A binder for this site on the ParB/RepB/Spo0J family partition protein of Tepidanaerobacter acetatoxydans faces a mixed chemical problem. The surface combines aliphatic side chains, which favor burial, with charged groups and exposed backbone, which need polar partners once water is displaced. The starting design, an 84-residue minibinder, meets it mainly with its second and third helices.

Target sequence: MLGISRSNLSVVNIPLEEIQPNIYQPRKDFNDESLNELTNSIKSYGVLQPIVVRRNGRGGYEIIAGERRWRACQKAGLKEIPAIIKDAKDADTAILALMENIQREDL

Starting binder sequence: SEEKRRKYEYYKNKIDKADEELRKEIKKNKKLTIKHKNLFEEKADNVYDVLLYALPEDVDKAEKYYKILEKLFAIIRKQIKKAQ

Co-folded model of the target and the binder:
Amino acid sequence: MLGISRSNLSVVNIPLEEIQPNIYQPRKDFNDESLNELTNSIKSYGVLQPIVVRRNGRGGYEIIAGERRWRACQKAGLKEIPAIIKDAKDADTAILALMENIQREDL
Amino acid sequence: SEEKRRKYEYYKNKIDKADEELRKEIKKNKKLTIKHKNLFEEKADNVYDVLLYALPEDVDKAEKYYKILEKLFAIIRKQIKKAQ
């Protein structure tokens, strides 16, 4: 598995403490029961779809997508989370990256 | 402006309802494995989160963003049928 897929997928594992939530993105889900279910799922199967982050200019990262997974990983006691780093400066570039990611059928 | 605020709230509500619908479909699906349900919920979360990230940056594109959500959710639904 050495070096085969990383450049094409751009998925990296990022320490949870280097990631901050996006304060301008309203969170949809405030249900602790749903978050506990996701936490248990992550303990069993890991994170299956990488989160999307951007660099915050201070050596850390800001969440574009995946705040619930990030919170569930913290509750699960994990140290890292798989992420795609996207230096999108605008919404349209982030959407294009999302479309490519979703259209892949890698199950 | 008041017009932009109303447009934001209108499309935010449509995005929320579409996401809730897909989540219910995934949870009620008795043919999917638990791992597949988790995968598709995570895909749906990425779509929802990115579009809610995009919407306040350019409310004038809100209808375009909602149409993109519909397209991506349709793709996820097709993937669900293949995984059943």

All structures and outcomes here are computational predictions, untested by experiment. Each variant is made from the template, the best design so far, and compared with it. Mutations always refer to the binder.

Carrying Leu52Phe and Ile75Val, the binder is predicted to attach with about equal firmness. Position 52, in helix 2, only grazes target Pro26 with either side chain, and in helix 3 the smaller valine still reaches target Gln103. Little changes at either position, and neither mutation is kept.

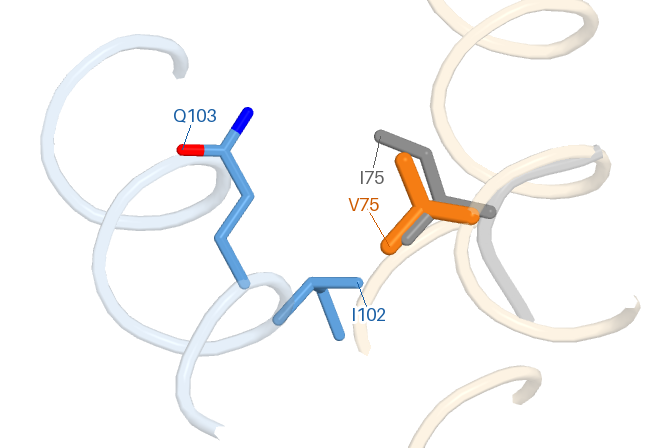
Ile75Val beside target Ile102 and Gln103, with the old side chain gray, the new one orange and target residues blue. Here and below, any dashes link polar atoms that lie close in one sampled model; some don't hold up in repeat predictions, and the text doesn't count them.

Modeled next are Asp45Glu and Pro56Arg, which together appear to enhance binding. In helix 2, Asp45 forms a salt bridge with target Arg68; glutamate, one methylene longer, pairs with both Arg68 and Arg69. Pro56 has no steady partner, whereas arginine lies against target Tyr24 and Gln25 and hydrogen-bonds to the Tyr24 backbone. Either change could explain the gain, and the double variant becomes the template.

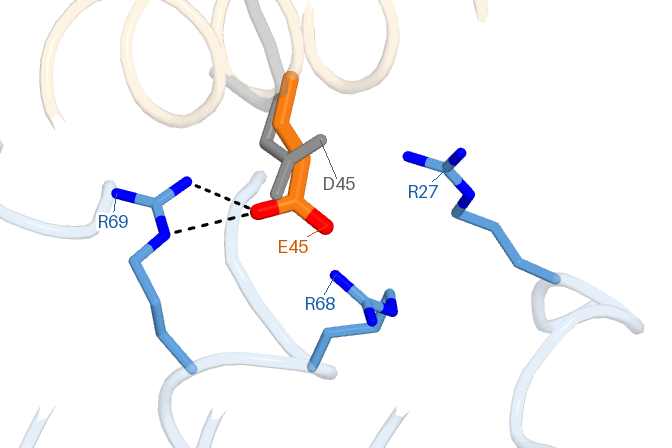
Asp45Glu with target Arg27, Arg68 and Arg69.

The predicted effect of Ile34Asn with Val47Ala is essentially null. Both helix 2 mutations give up nonpolar contact: position 34 largely withdraws from target Tyr45, and position 47 from target Leu98 and Ile102. Binder Ile76 gains contact with that same Ile102, which may compensate. The template stands.

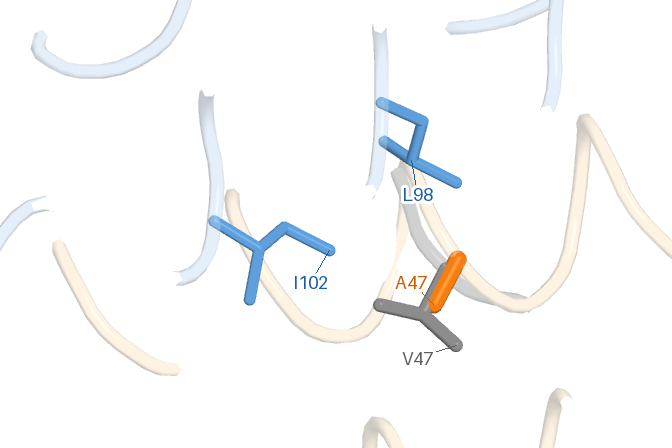
Val47Ala with target Leu98 and Ile102.

With Tyr48Phe, the modeled complex seems just as tightly bound. Either ring rests against target Arg27, suggesting that the hydroxyl of this helix 2 tyrosine contributes little. The mutation is not adopted.

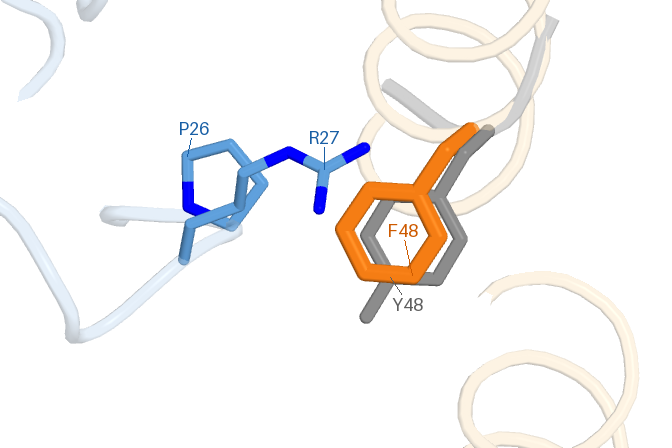
Tyr48Phe with target Pro26 and Arg27.

Carrying Tyr48Trp, the binder is expected to attach less firmly. The indole leaves target Arg27 and only brushes Pro26, while binder Leu39 and Glu42 lose contact with target Gln49, and binder Tyr53 with target Ala91. Since phenylalanine is tolerated, the likely difficulty is that a larger ring unsettles the seating of helix 2. Tyr48 stays.

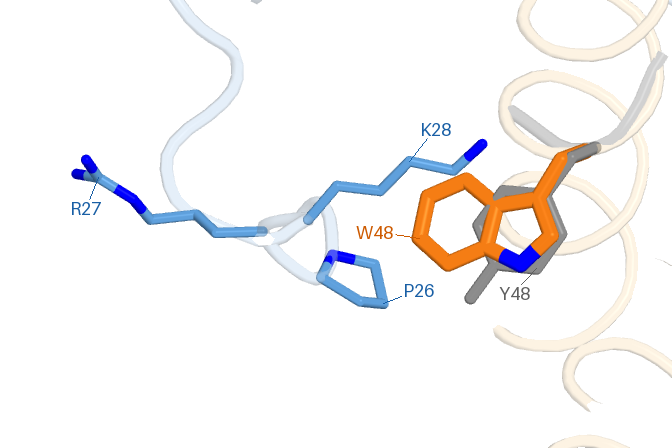
Tyr48Trp with target Pro26, Arg27 and Lys28.

The model of Glu57Asp appears to leave binding unaffected. The shorter acid, far along helix 2, sits more closely against target Ala91, but a methyl group offers its charge no partner. The template keeps glutamate.

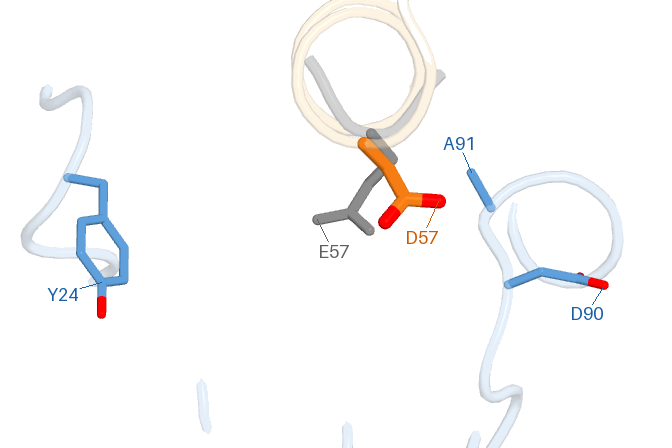
Glu57Asp with target Tyr24, Asp90 and Ala91.

The computed effect of Glu45Tyr on binding is unfavorable. Tyrosine still lies against target Arg68, but the salt bridges to Arg68 and Arg69 disappear, as does a hydrogen bond from binder Asp49 to the backbone of target Gly66. A neutral ring seems a poor substitute for a carboxylate beside these arginines, and Glu45 is retained.

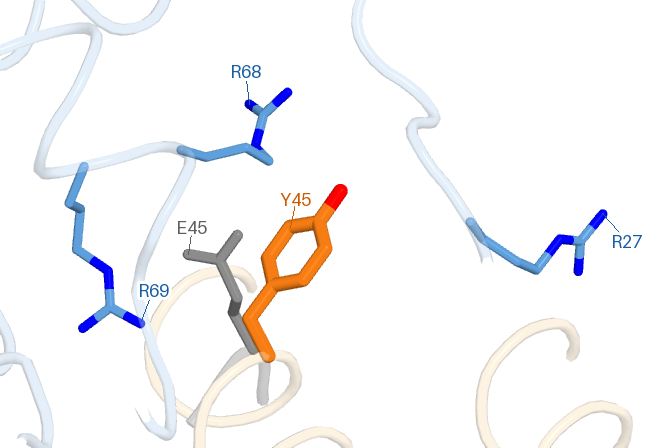
Glu45Tyr with target Arg27, Arg68 and Arg69.

With Tyr53Trp, the predicted complex seems about as tightly bound. Tyr53, in helix 2, hydrogen-bonds to target Arg54 and the Ala88 backbone while touching Ile64 and Ala91. Tryptophan gives up those bonds but spreads over target Ile64, Asp90, Ala91 and Ala94. Broader contact apparently offsets the polar losses, and the template is unchanged.

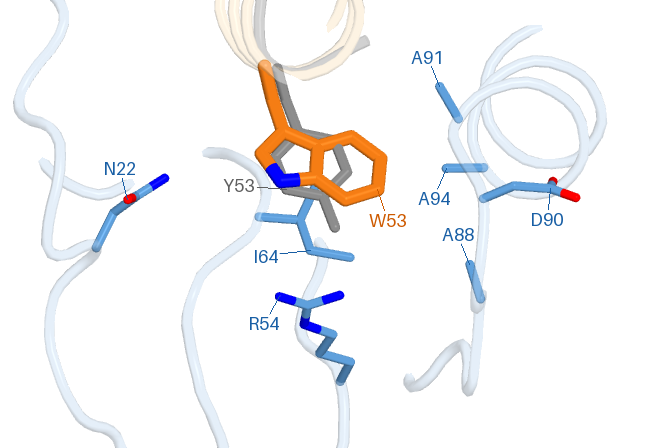
Tyr53Trp with target Arg54, Ile64, Ala88, Asp90, Ala91 and Ala94.

Carrying Tyr53Asp, the binder is predicted to attach more firmly. Aspartate keeps the contact with target Ile64 and replaces the hydrogen bond to Arg54 with a salt bridge. Binder Glu57, a helical turn away, now pairs with target Arg54 and Lys86 as well. Some contacts elsewhere lapse, including that of binder Ile34 with target Tyr45, but matching the charge of this basic patch seems to outweigh them. This variant becomes the template.

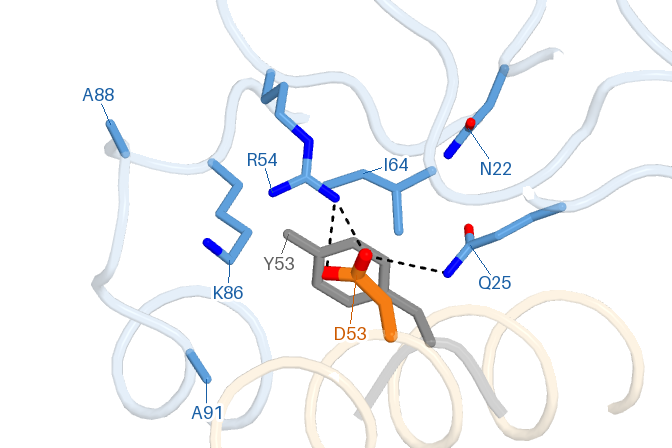
Tyr53Asp with target Arg54, Ile64, Lys86, Ala88 and Ala91.

When Asp49Glu is modeled, binding appears unaffected. This helix 2 acid stays against target Ala65 but trades a salt bridge with Arg27 for a hydrogen bond to the Gly66 backbone. The exchange seems roughly even, so Asp49 remains.

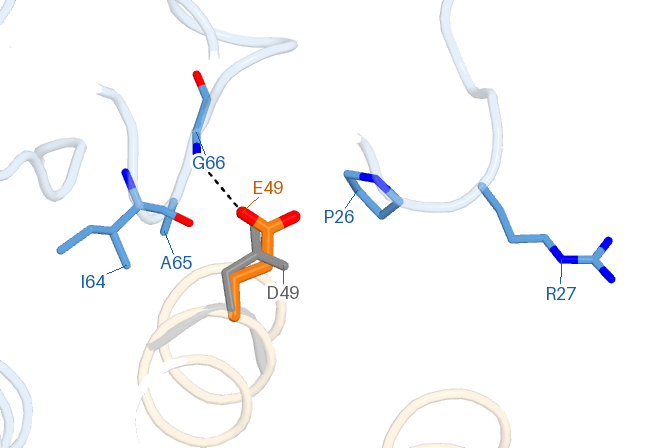
Asp49Glu with target Arg27, Ala65 and Gly66.

The predicted effect of Lys43Met is favorable. Lys43, in helix 2, touches target Gln49 and Ile102 and hydrogen-bonds to the backbone of Ile102 and Arg104. Methionine forfeits the bonds but lies against target Gln49, Ile102 and Glu105, and binder Leu39 gains contact with Gln49 and Glu105, although binder Val47 and Leu72 lose Ile102. A flexible, uncharged chain probably costs less to bury here than an ammonium group. The template now includes Met43.

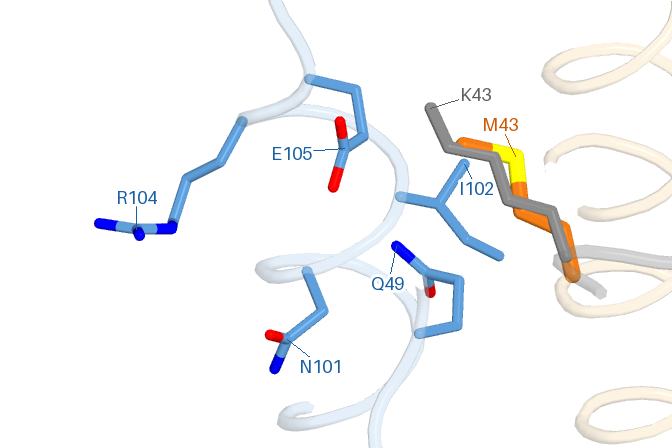
Lys43Met with target Gln49, Ile102, Arg104 and Glu105.

With Leu39Tyr and Glu45Tyr, the modeled complex seems far more loosely bound. At position 39 in helix 2, tyrosine keeps target Leu48 and reaches Leu107 but loses Gln49 and Glu105. Tyr45 abandons the salt bridge to target Arg69 and rests against Arg27. Binder Glu42 pairs with Arg69 but loses its hydrogen bonds to the backbone of target Leu48 and Gln49. Glu45Tyr is unfavorable alone in an earlier template, so the share due to Leu39Tyr is uncertain. Both are discarded.

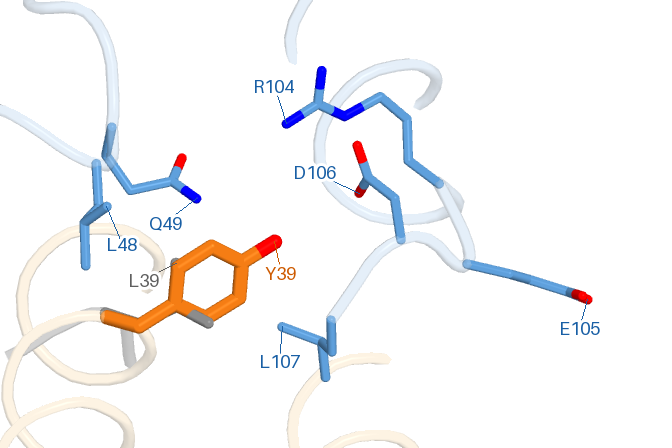
Leu39Tyr with target Leu48, Gln49, Glu105 and Leu107.

Carrying Val50Leu, the binder is expected to attach with similar firmness. Valine, in helix 2, touches target Val52 and Leu98; leucine keeps Leu98 and extends to Lys86, Ala94 and Ile95. Further back, hydrogen bonds from binder Asn38 to target Ser41 and from binder Glu42 to the target Leu48 backbone are lost, perhaps canceling the local gain. Val50 stays.

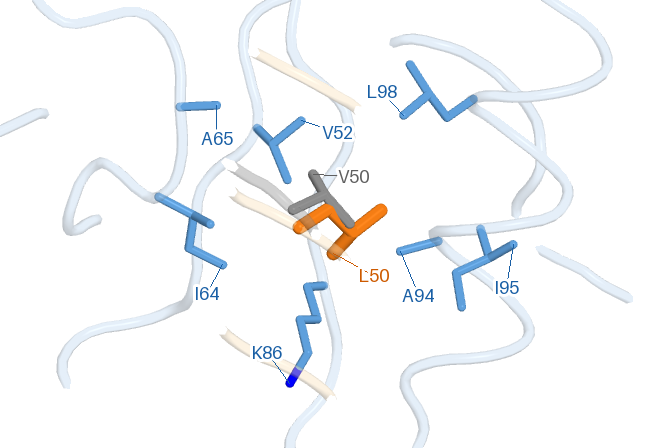
Val50Leu with target Val52, Lys86, Ala94, Ile95 and Leu98.

Modeled together, Tyr65Trp and Ile75Thr appear to leave binding unaffected. In helix 3, tryptophan covers target Ala91 and Ile95 as tyrosine does, while position 75 shifts from target Gln103 to Met99 and Ile102. The helix seems able to accommodate these changes without benefiting, and neither is kept.

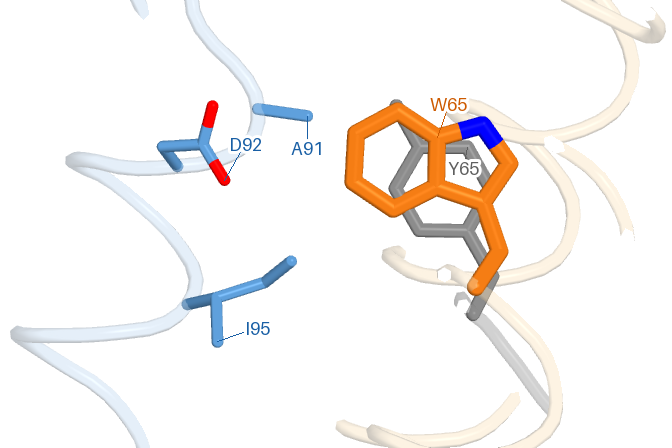
Tyr65Trp with target Ala91, Asp92 and Ile95.

The computed effect of Tyr65Trp with Gln79Ile is essentially null. Here the indole also touches target Asp92. Near the end of helix 3, Gln79 hydrogen-bonds to the backbone of target Ile102 and touches Leu107; isoleucine offers only nonpolar contact with Ile102. The trade appears balanced, and the template stands.

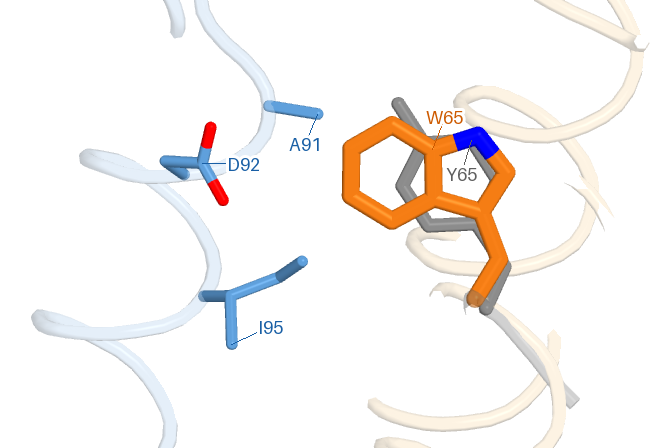
Tyr65Trp beside target Ala91, Asp92 and Ile95.

With Asn38Leu and Leu51Met, the predicted complex seems just as tightly bound. In helix 2, position 38 exchanges a hydrogen bond to target Ser41 for contact with Ser41, Tyr45 and Leu48, while methionine meets target Ile95 as leucine does. Binder Asp53 loses a salt bridge to target Lys86, which may offset the added burial. Neither mutation is adopted.

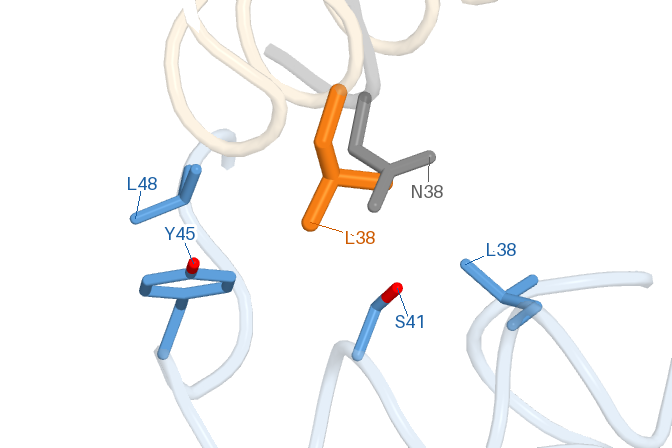
Asn38Leu with target Leu38, Ser41, Tyr45 and Leu48.

Carrying Glu42Tyr and Asn46Phe, the binder is predicted to attach far less firmly. In helix 2, Glu42 hydrogen-bonds to the backbone of target Leu48 and Gln49, and Asn46 to target Arg69 and the Pro50 backbone. Tyrosine bonds to Arg69, and phenylalanine touches target Ile51, Val52, Ala65, Gly66 and Leu98, but the backbone bonds vanish. Binder Lys35 and Asn38 also lose their hold on the target. Leaving the loop backbone without partners is a plausible cause, though the two mutations cannot be judged separately. Both are discarded.

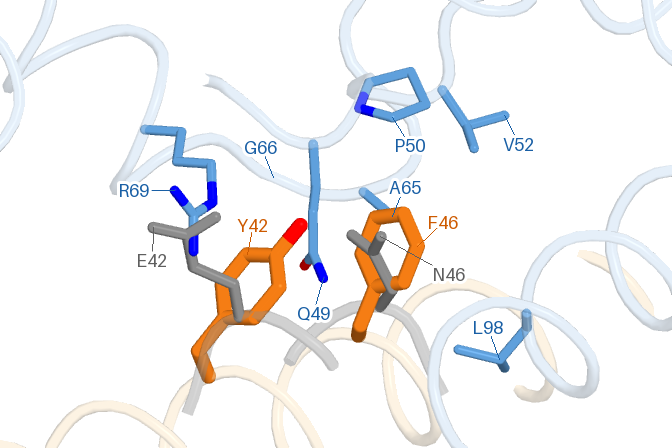
Asn46Phe and Glu42Tyr with target Gln49, Pro50, Val52, Ala65, Gly66, Arg69 and Leu98.

The best design overall carries Lys43Met, Asp45Glu, Tyr53Asp and Pro56Arg. Its predicted binding is far better than that of the starting design, and its interface is modeled with confidence.

Final binder sequence: SEEKRRKYEYYKNKIDKADEELRKEIKKNKKLTIKHKNLFEEMAENVYDVLLDALREDVDKAEKYYKILEKLFAIIRKQIKKAQ

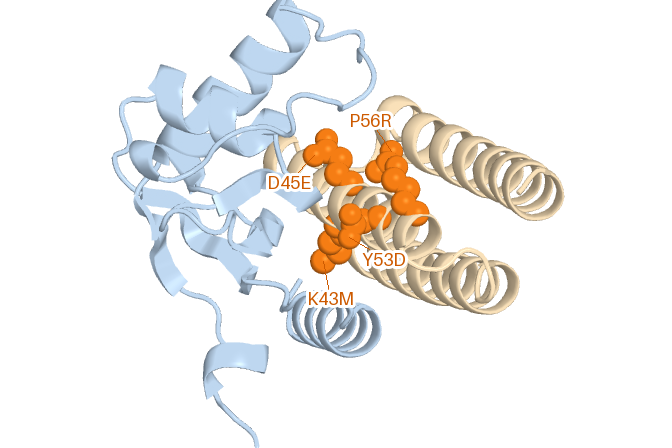
The final complex, with the target pale blue, the binder pale orange and side chains that differ from the start as orange spheres.

For this target, the predictions favor a second helix that places compact polar groups against the loop backbone and acids against the basic patches. Binder Glu42 and Asn46 serve the backbone of target Leu48 through Pro50, Glu45 pairs with target Arg69, and Asp53 and Glu57 pair with target Arg54 and Lys86. Position 43, beside target Gln49 and Ile102, does better with methionine than lysine. Arg56 has no steady contact in the final model, so its value remains unsettled.

Nonpolar side chains complete the interface: binder Leu39 meets target Leu48, while Val50, Leu51, Tyr65, Ile68, Leu72 and Ile76 cover the target helix bearing Ile95, Leu98, Met99 and Ile102. The substitutions tried along that helix are tolerated but bring no predicted gain. The changes to avoid are tryptophan at binder position 48, tyrosine at 45 (alone or with tyrosine at 39), and aromatic rings at 42 and 46 together. In these models, added bulk does not repay the loss of well-placed salt bridges and backbone hydrogen bonds.